Mutating a nanobody against a Falsirhodobacter DUF982 protein

The target was a DUF982 domain-containing protein from Falsirhodobacter. Its site combined a helical surface of charged and hydrophobic side chains with the loop at the end of the chain.

Target sequence: MSAWIKPIVFDHGPAGTAVSYESTDDALAALNGDWPTRSGRDYLSAKSMCEAAVKGRECHSRARDAFLFAAEEVGLFPRF

Starting nanobody: EVQLVESGGGLVQAGGSLRLSCVASGITISNSPMAWYRQPPGNERDWVATIGLLRTKYADSVKGRFTVSRDNAKNTLYLQMNSLEPEDTATYYCWDDRTGIWGQGTLVTVSS

Backbone model:
Amino acid sequence: MSAWIKPIVFDHGPAGTAVSYESTDDALAALNGDWPTRSGRDYLSAKSMCEAAVKGRECHSRARDAFLFAAEEVGLFPRF
Amino acid sequence: EVQLVESGGGLVQAGGSLRLSCVASGITISNSPMAWYRQPPGNERDWVATIGLLRTKYADSVKGRFTVSRDNAKNTLYLQMNSLEPEDTATYYCWDDRTGIWGQGTLVTVSS
Repeated sequence: MSAWIKPIVFDHGPAGTAVSYESTDDALAALNGDWPTRSGRDYLSAKSMCEAAVKGRECHSRARDAFLFAAEEVGLFPRF
Repeated sequence: EVQLVESGGGLVQAGGSLRLSCVASGITISNSPMAWYRQPPGNERDWVATIGLLRTKYADSVKGRFTVSRDNAKNTLYLQMNSLEPEDTATYYCWDDRTGIWGQGTLVTVSS
């Protein structure tokens, strides 16, 4: 089970929509999907950490932490 | 009730220093990822720094000038701001990842 105790909800500014991530699987799907960068340092770290956590080789809370850094790297900030 | 209360803001001349405090109550912050954000007047909120589980990261615009730290005994997150520039003028907010709670903000004004 990759569900996080608390979701991360991002606000994408006035033109964007709020996006909620509730699990490492959600985060990994976003990183593999239409993520704004493929070469960001924090993107690559988050992808590696989330993959490891899904395979049971890393703690899900650490994968969540890495995903937060990847979001910050591309200007996604926690909702007010 | 859970609260984050920022303090330490004020008016400072360019090149000056300030230390901001974010005092948490109703929760213990010792193992929580926490961050500082800022909102310049009339602009969107920008990320400043995050103290995470594994490492601490800074926005490029503040790297080398700002330092985030935590005093677990005082349940307080700090932001030490050195070499302040007019572009650093903003309301500064702390944020706690585990609760999703924001502080109310403290205004920093840097005059030239």

All structures and outcomes here were computed, not measured, and real binding may differ.

At the start, the binder's framework residues Y37, R45, W47, Y93 and W102 covered the target's loop from F77 to F80. CDR2 lay against the helices around target D42, D65 and F69, while CDR3 reached target R64, L68 and P78. Each variant was compared with its parent, the best design up to that point, and all mutations were in the binder.

1. K57R with R98K was predicted to bind worse. Binder K57 had formed a salt bridge with target D42 and rested on F69, while binder R98 only grazed target K6. Both charges were preserved, suggesting that shape mattered, but the variant could not be placed reliably.

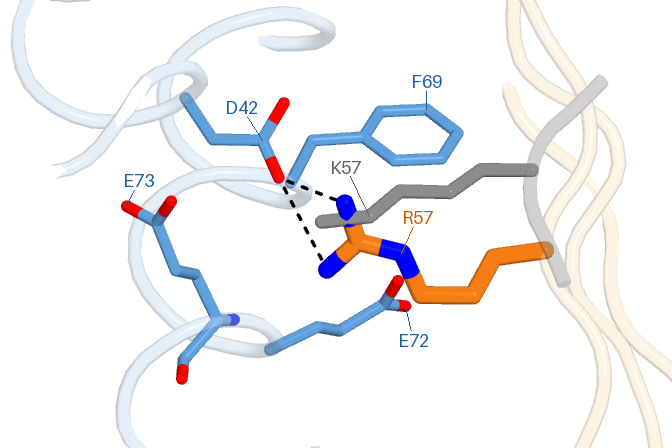
K57R near target D42, F69 and E72, with the old side chain gray, the new one orange and target residues blue. The close-ups each come from a single predicted structure, whose polar contacts are dashed; the discussion ignores those that don't recur across predictions.

2. R55W was predicted to be very harmful. The arginine had paired with target D42 and leaned on F69. Tryptophan gave up that charge and may have been too bulky, though its position was uncertain.

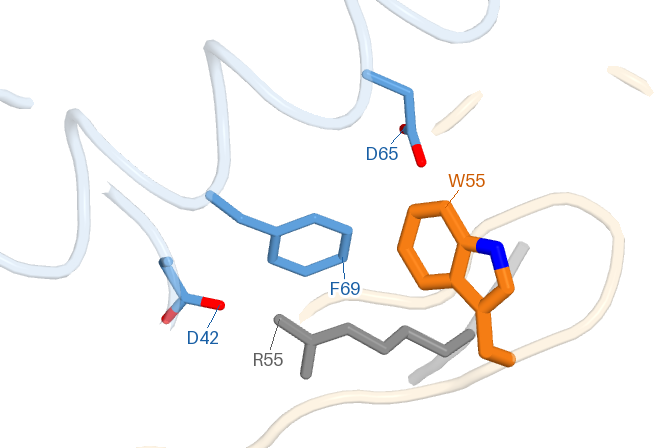
R55W, laid onto the parent's pose, near target D42, D65 and F69.

3. L53Y and T99D together were predicted to bind far worse. Binder L53 had nestled against target S61, R62 and D65, its backbone hydrogen-bonded to D65, whereas binder T99 hardly reached target K6. A larger ring may have disturbed that fit, but no dependable complex emerged.

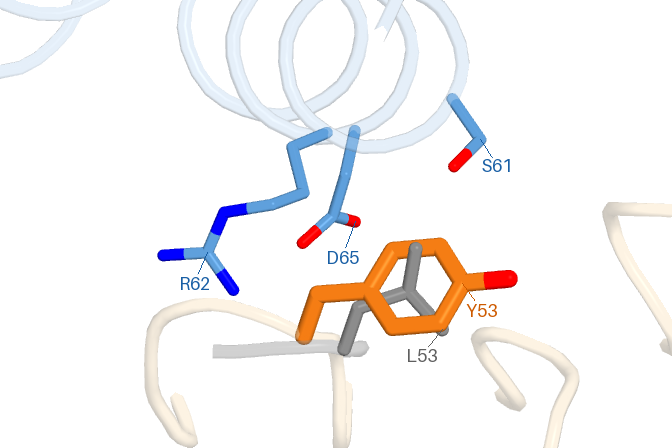
L53Y beside target S61, R62 and D65.

4. For P33K with L54R, the prediction was much worse binding. Binder P33 in CDR1 had brushed target D65, and binder L54 had lain on target R62. Arginine could have repelled R62, or lysine crowded the helix; the model was too uncertain to say.

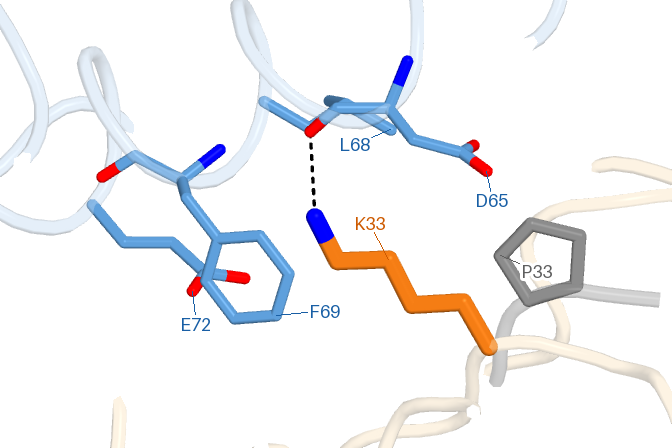
P33K near target D65, L68 and F69.

5. L53V with T99S was predicted to be harmful. Valine, shorter than leucine, may have covered target S61, R62 and D65 less well. Without a trustworthy structure, its effect could not be separated from the change near target K6.

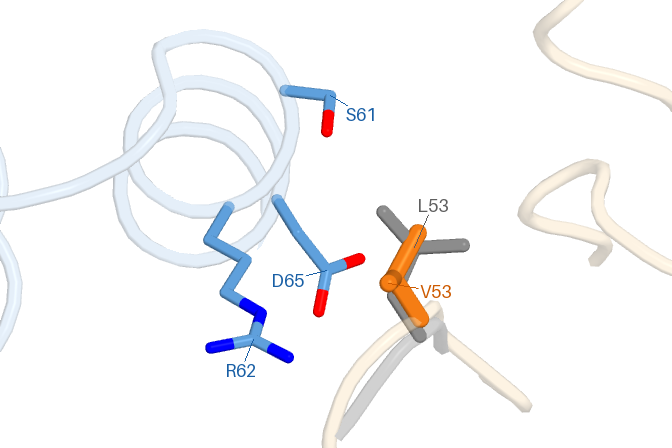
L53V beside target S61, R62 and D65.

6. Combining G52D and K57R gave far worse predicted binding. Binder G52 had sat just within reach of target D65 and F69, where aspartate would add bulk and a like charge. The placement was unreliable, and K57R also altered a partner of target D42.

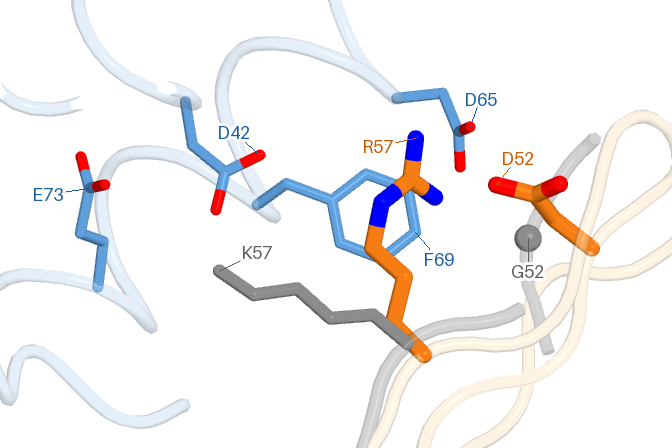
K57R and G52D, laid onto the parent's pose, near target D42, D65 and F69.

7. D97S with G100D was predicted to bind better and became the parent. In CDR3, position 97 traded a salt bridge with target R64 for a backbone hydrogen bond to it. Position 100 went from skimming target K6 to skimming V9 and R79. An acid may have suited those basic surroundings, but neither mutation was tested alone.

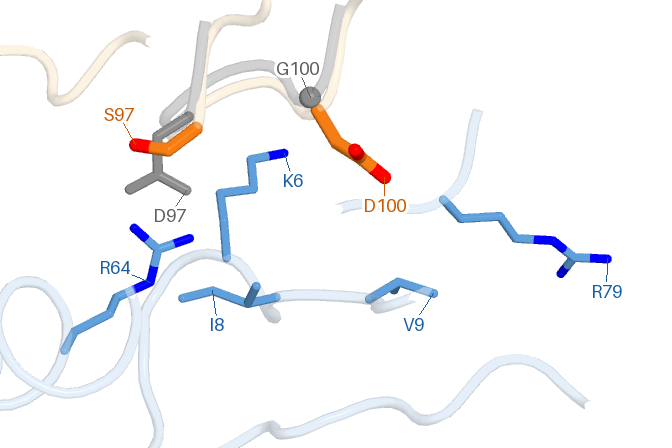
D97S and G100D with target K6, V9, R64 and R79.

8. R98E was predicted to be helpful and was kept. An arginine near the positive target K6 became a glutamate that formed a salt bridge with target R64, plausibly a better match of charges. Hydrogen bonds also appeared from binder S97 to target R64 and from binder K57 to the backbone of target F69.

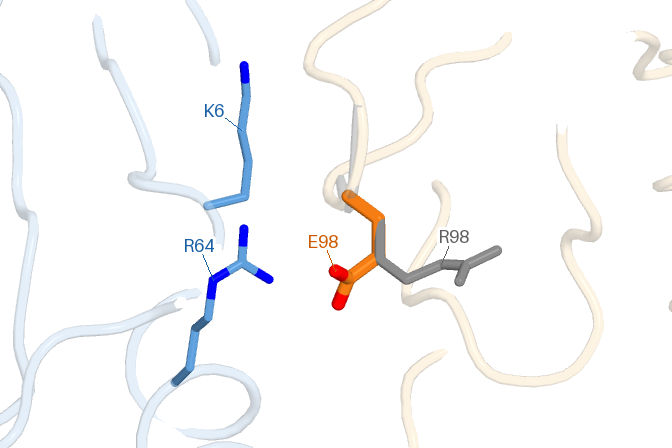
R98E with target K6 and R64.

9. T50D plus L53G was predicted to bind far worse. Binder T50 had touched target F69 and hydrogen-bonded to E72, which aspartate would probably repel. Glycine removed the side chain lying along target S61, R62 and D65. No convincing arrangement was found.

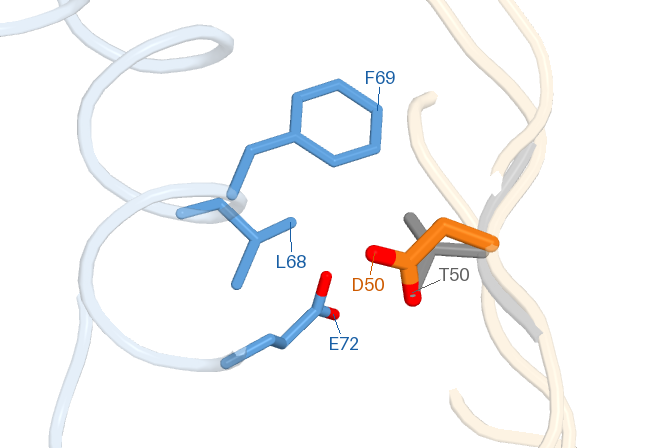
T50D, laid onto the parent's pose, near target L68, F69 and E72.

10. L53V paired with S97E was predicted to be very harmful. Binder S97 had hydrogen-bonded to target R64 through both backbone and side chain. Glutamate offered a complementary charge but may have been too long, although the structure was uncertain and valine could have contributed.

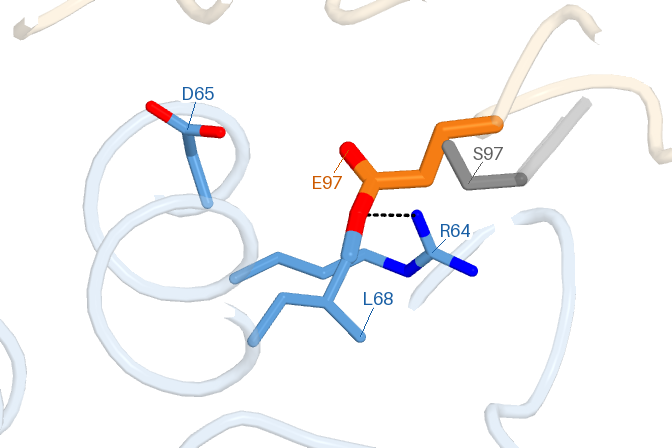
S97E near target R64, D65 and L68.

11. R55L was predicted to bind worse. Leucine still rested on target F69 but could not form the salt bridge with D42, and binder K57 lost its hydrogen bond to target F69. A new salt bridge between binder D100 and target R79 apparently did not compensate.

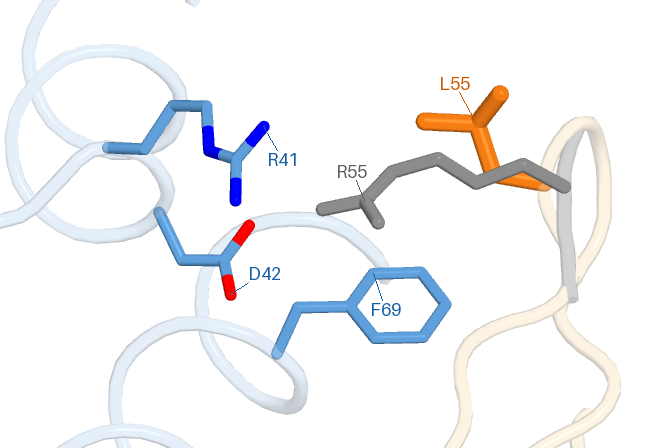
R55L with target R41, D42 and F69.

12. With L53F and T99D, predicted binding worsened. Phenylalanine kept the contacts with target S61 and D65 but lost R62, and the new aspartate scarcely met target K6. Binder S97 also lost its side-chain hydrogen bond to target R64.

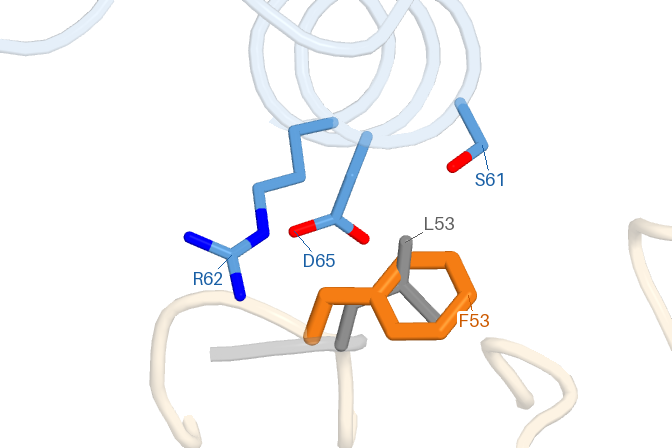
L53F beside target S61, R62 and D65.

13. E98T was predicted to be harmless but no improvement, so E98 stayed. Threonine lost the salt bridge with target R64 and merely brushed K6, while binder D100 paired with target R79. Either that pair compensated, or the earlier benefit at position 98 had come mostly from removing arginine.

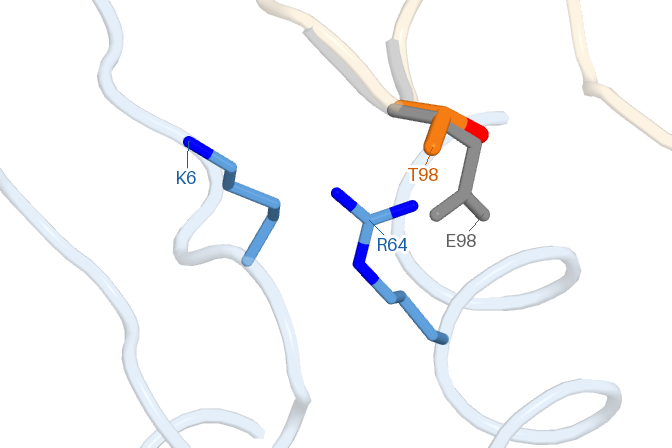
E98T with target K6 and R64.

14. T99I with D100S was predicted to be harmful. Isoleucine gained only a glancing contact with target K6, and serine lost the light contacts with target V9 and R79. Elsewhere, binder S97 and E98 lost their side-chain bonds to target R64, and binder K57 its hydrogen bond to target F69, suggesting an indirect effect.

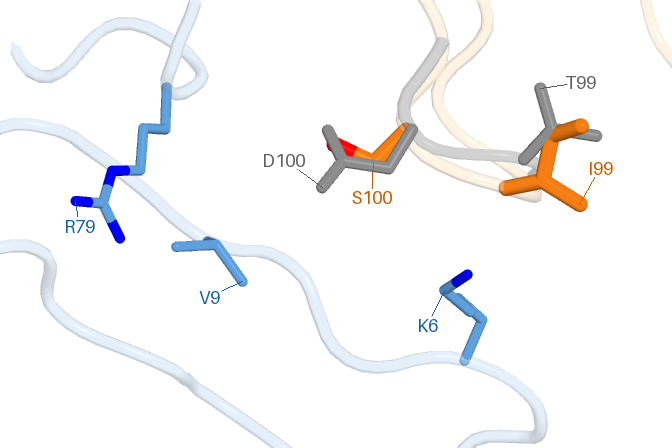
D100S and T99I with target K6, V9 and R79.

15. R55Y left predicted binding about the same and was not kept. Like leucine, tyrosine held on to target F69 without the D42 salt bridge, so the contacts did not explain their difference. Perhaps a ring with a polar tip suited this mixed surface better than leucine or the larger tryptophan.

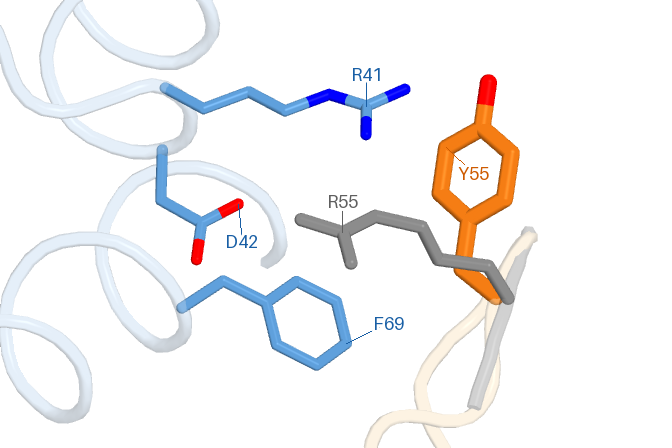
R55Y with target R41, D42 and F69.

16. T50P and S97K together were predicted to bind much worse, with no reliable placement. Proline removed the hydroxyl that had bonded to target E72 and could have distorted the backbone. Lysine put a long, positive side chain where serine had met target R64. Either could have been responsible.

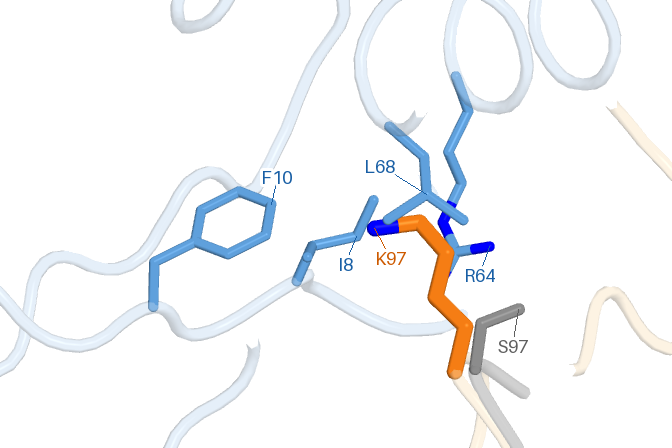
S97K, laid onto the parent's pose, near target I8, F10, R64 and L68.

17. K57H with T99Q was predicted to be neutral, and the parent stayed. Histidine remained against target D42 and F69, with hydrogen bonds to D42 and E72 perhaps standing in for lysine's salt bridge. Glutamine only grazed target K6, and binder D100 gained a salt bridge with target R79.

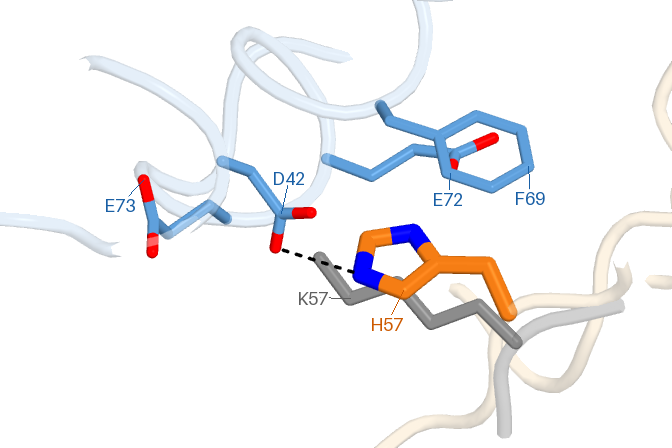
K57H with target D42, F69 and E72.

18. S97Q alone was predicted to be very harmful. Serine had hydrogen-bonded to target R64, whereas the glutamine variant gave no credible complex. Since both are neutral and polar, the likeliest reading was that the position had little room for a longer side chain.

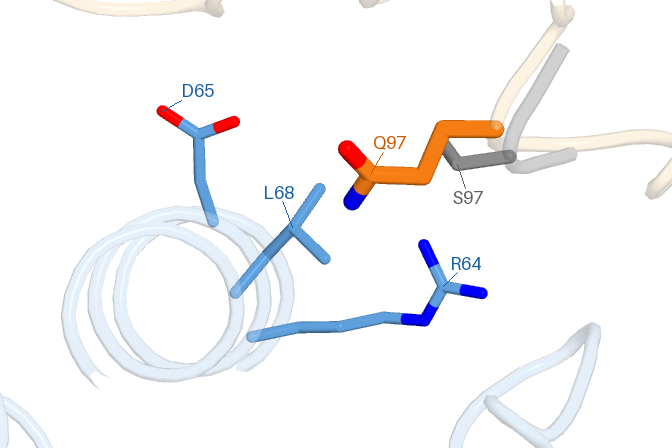
S97Q near target R64, D65 and L68.

19. S30G was predicted to bind better and was carried forward. Neither residue made lasting contact with the target, but nearby binder P33 now settled onto target D65, L68 and F69. Meanwhile binder W47 lost its hydrogen bond to target E72, and binder L53 left target S61 and R62. Glycine's flexibility may have let CDR1 sit differently.

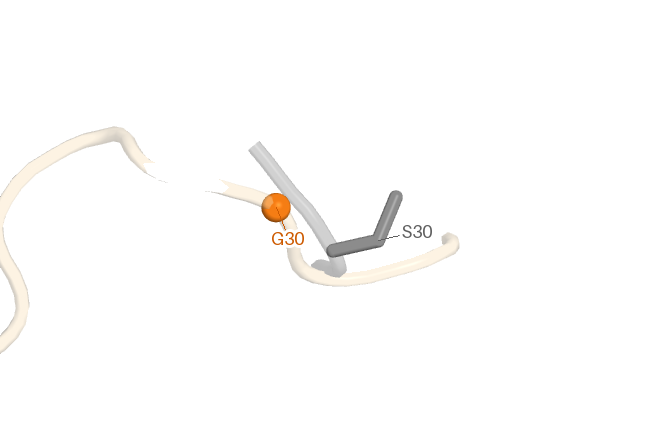
S30G, with no target residue close enough to be drawn.

The best design carried S30G, D97S, R98E and G100D. It was predicted to bind far better than the starting nanobody, and its interface was modelled with confidence.

Final nanobody: EVQLVESGGGLVQAGGSLRLSCVASGITIGNSPMAWYRQPPGNERDWVATIGLLRTKYADSVKGRFTVSRDNAKNTLYLQMNSLEPEDTATYYCWDSETDIWGQGTLVTVSS

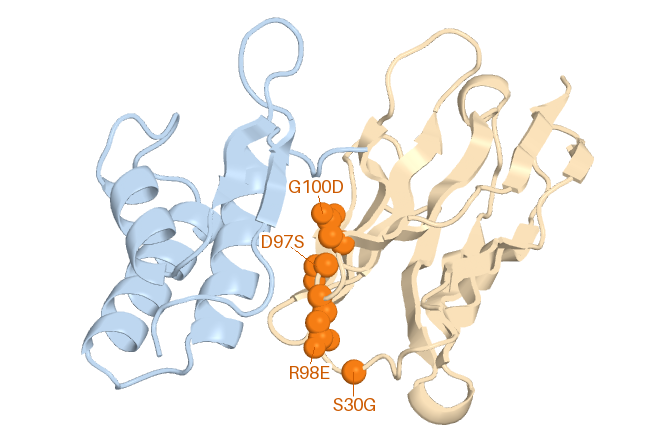
The final complex, with the target pale blue, the binder pale orange and the mutated side chains as orange spheres.

Against this target, the predictions favored a binder that covered both the terminal loop and the helices. Binder Y37, R45, W47, Y93, W95 and W102 formed a largely aromatic bed for target F77 to F80, though none was varied. Around target F69, the favored binder residues were P33, a small hydrogen-bonding T50 facing target E72, arginine or tyrosine at 55, and lysine or histidine at 57 to engage target D42.

Near target R64, the predictions favored a short residue such as serine at binder position 97, glutamate or threonine over arginine at 98 and, less certainly, aspartate at 100. Away from the contact surface, they preferred glycine at 30. They argued against long side chains at 97 and tryptophan or leucine at 55. Replacing binder P33, T50, G52, L53 or L54 also went with worse predicted binding, but always alongside a second mutation, so those warnings were less firm.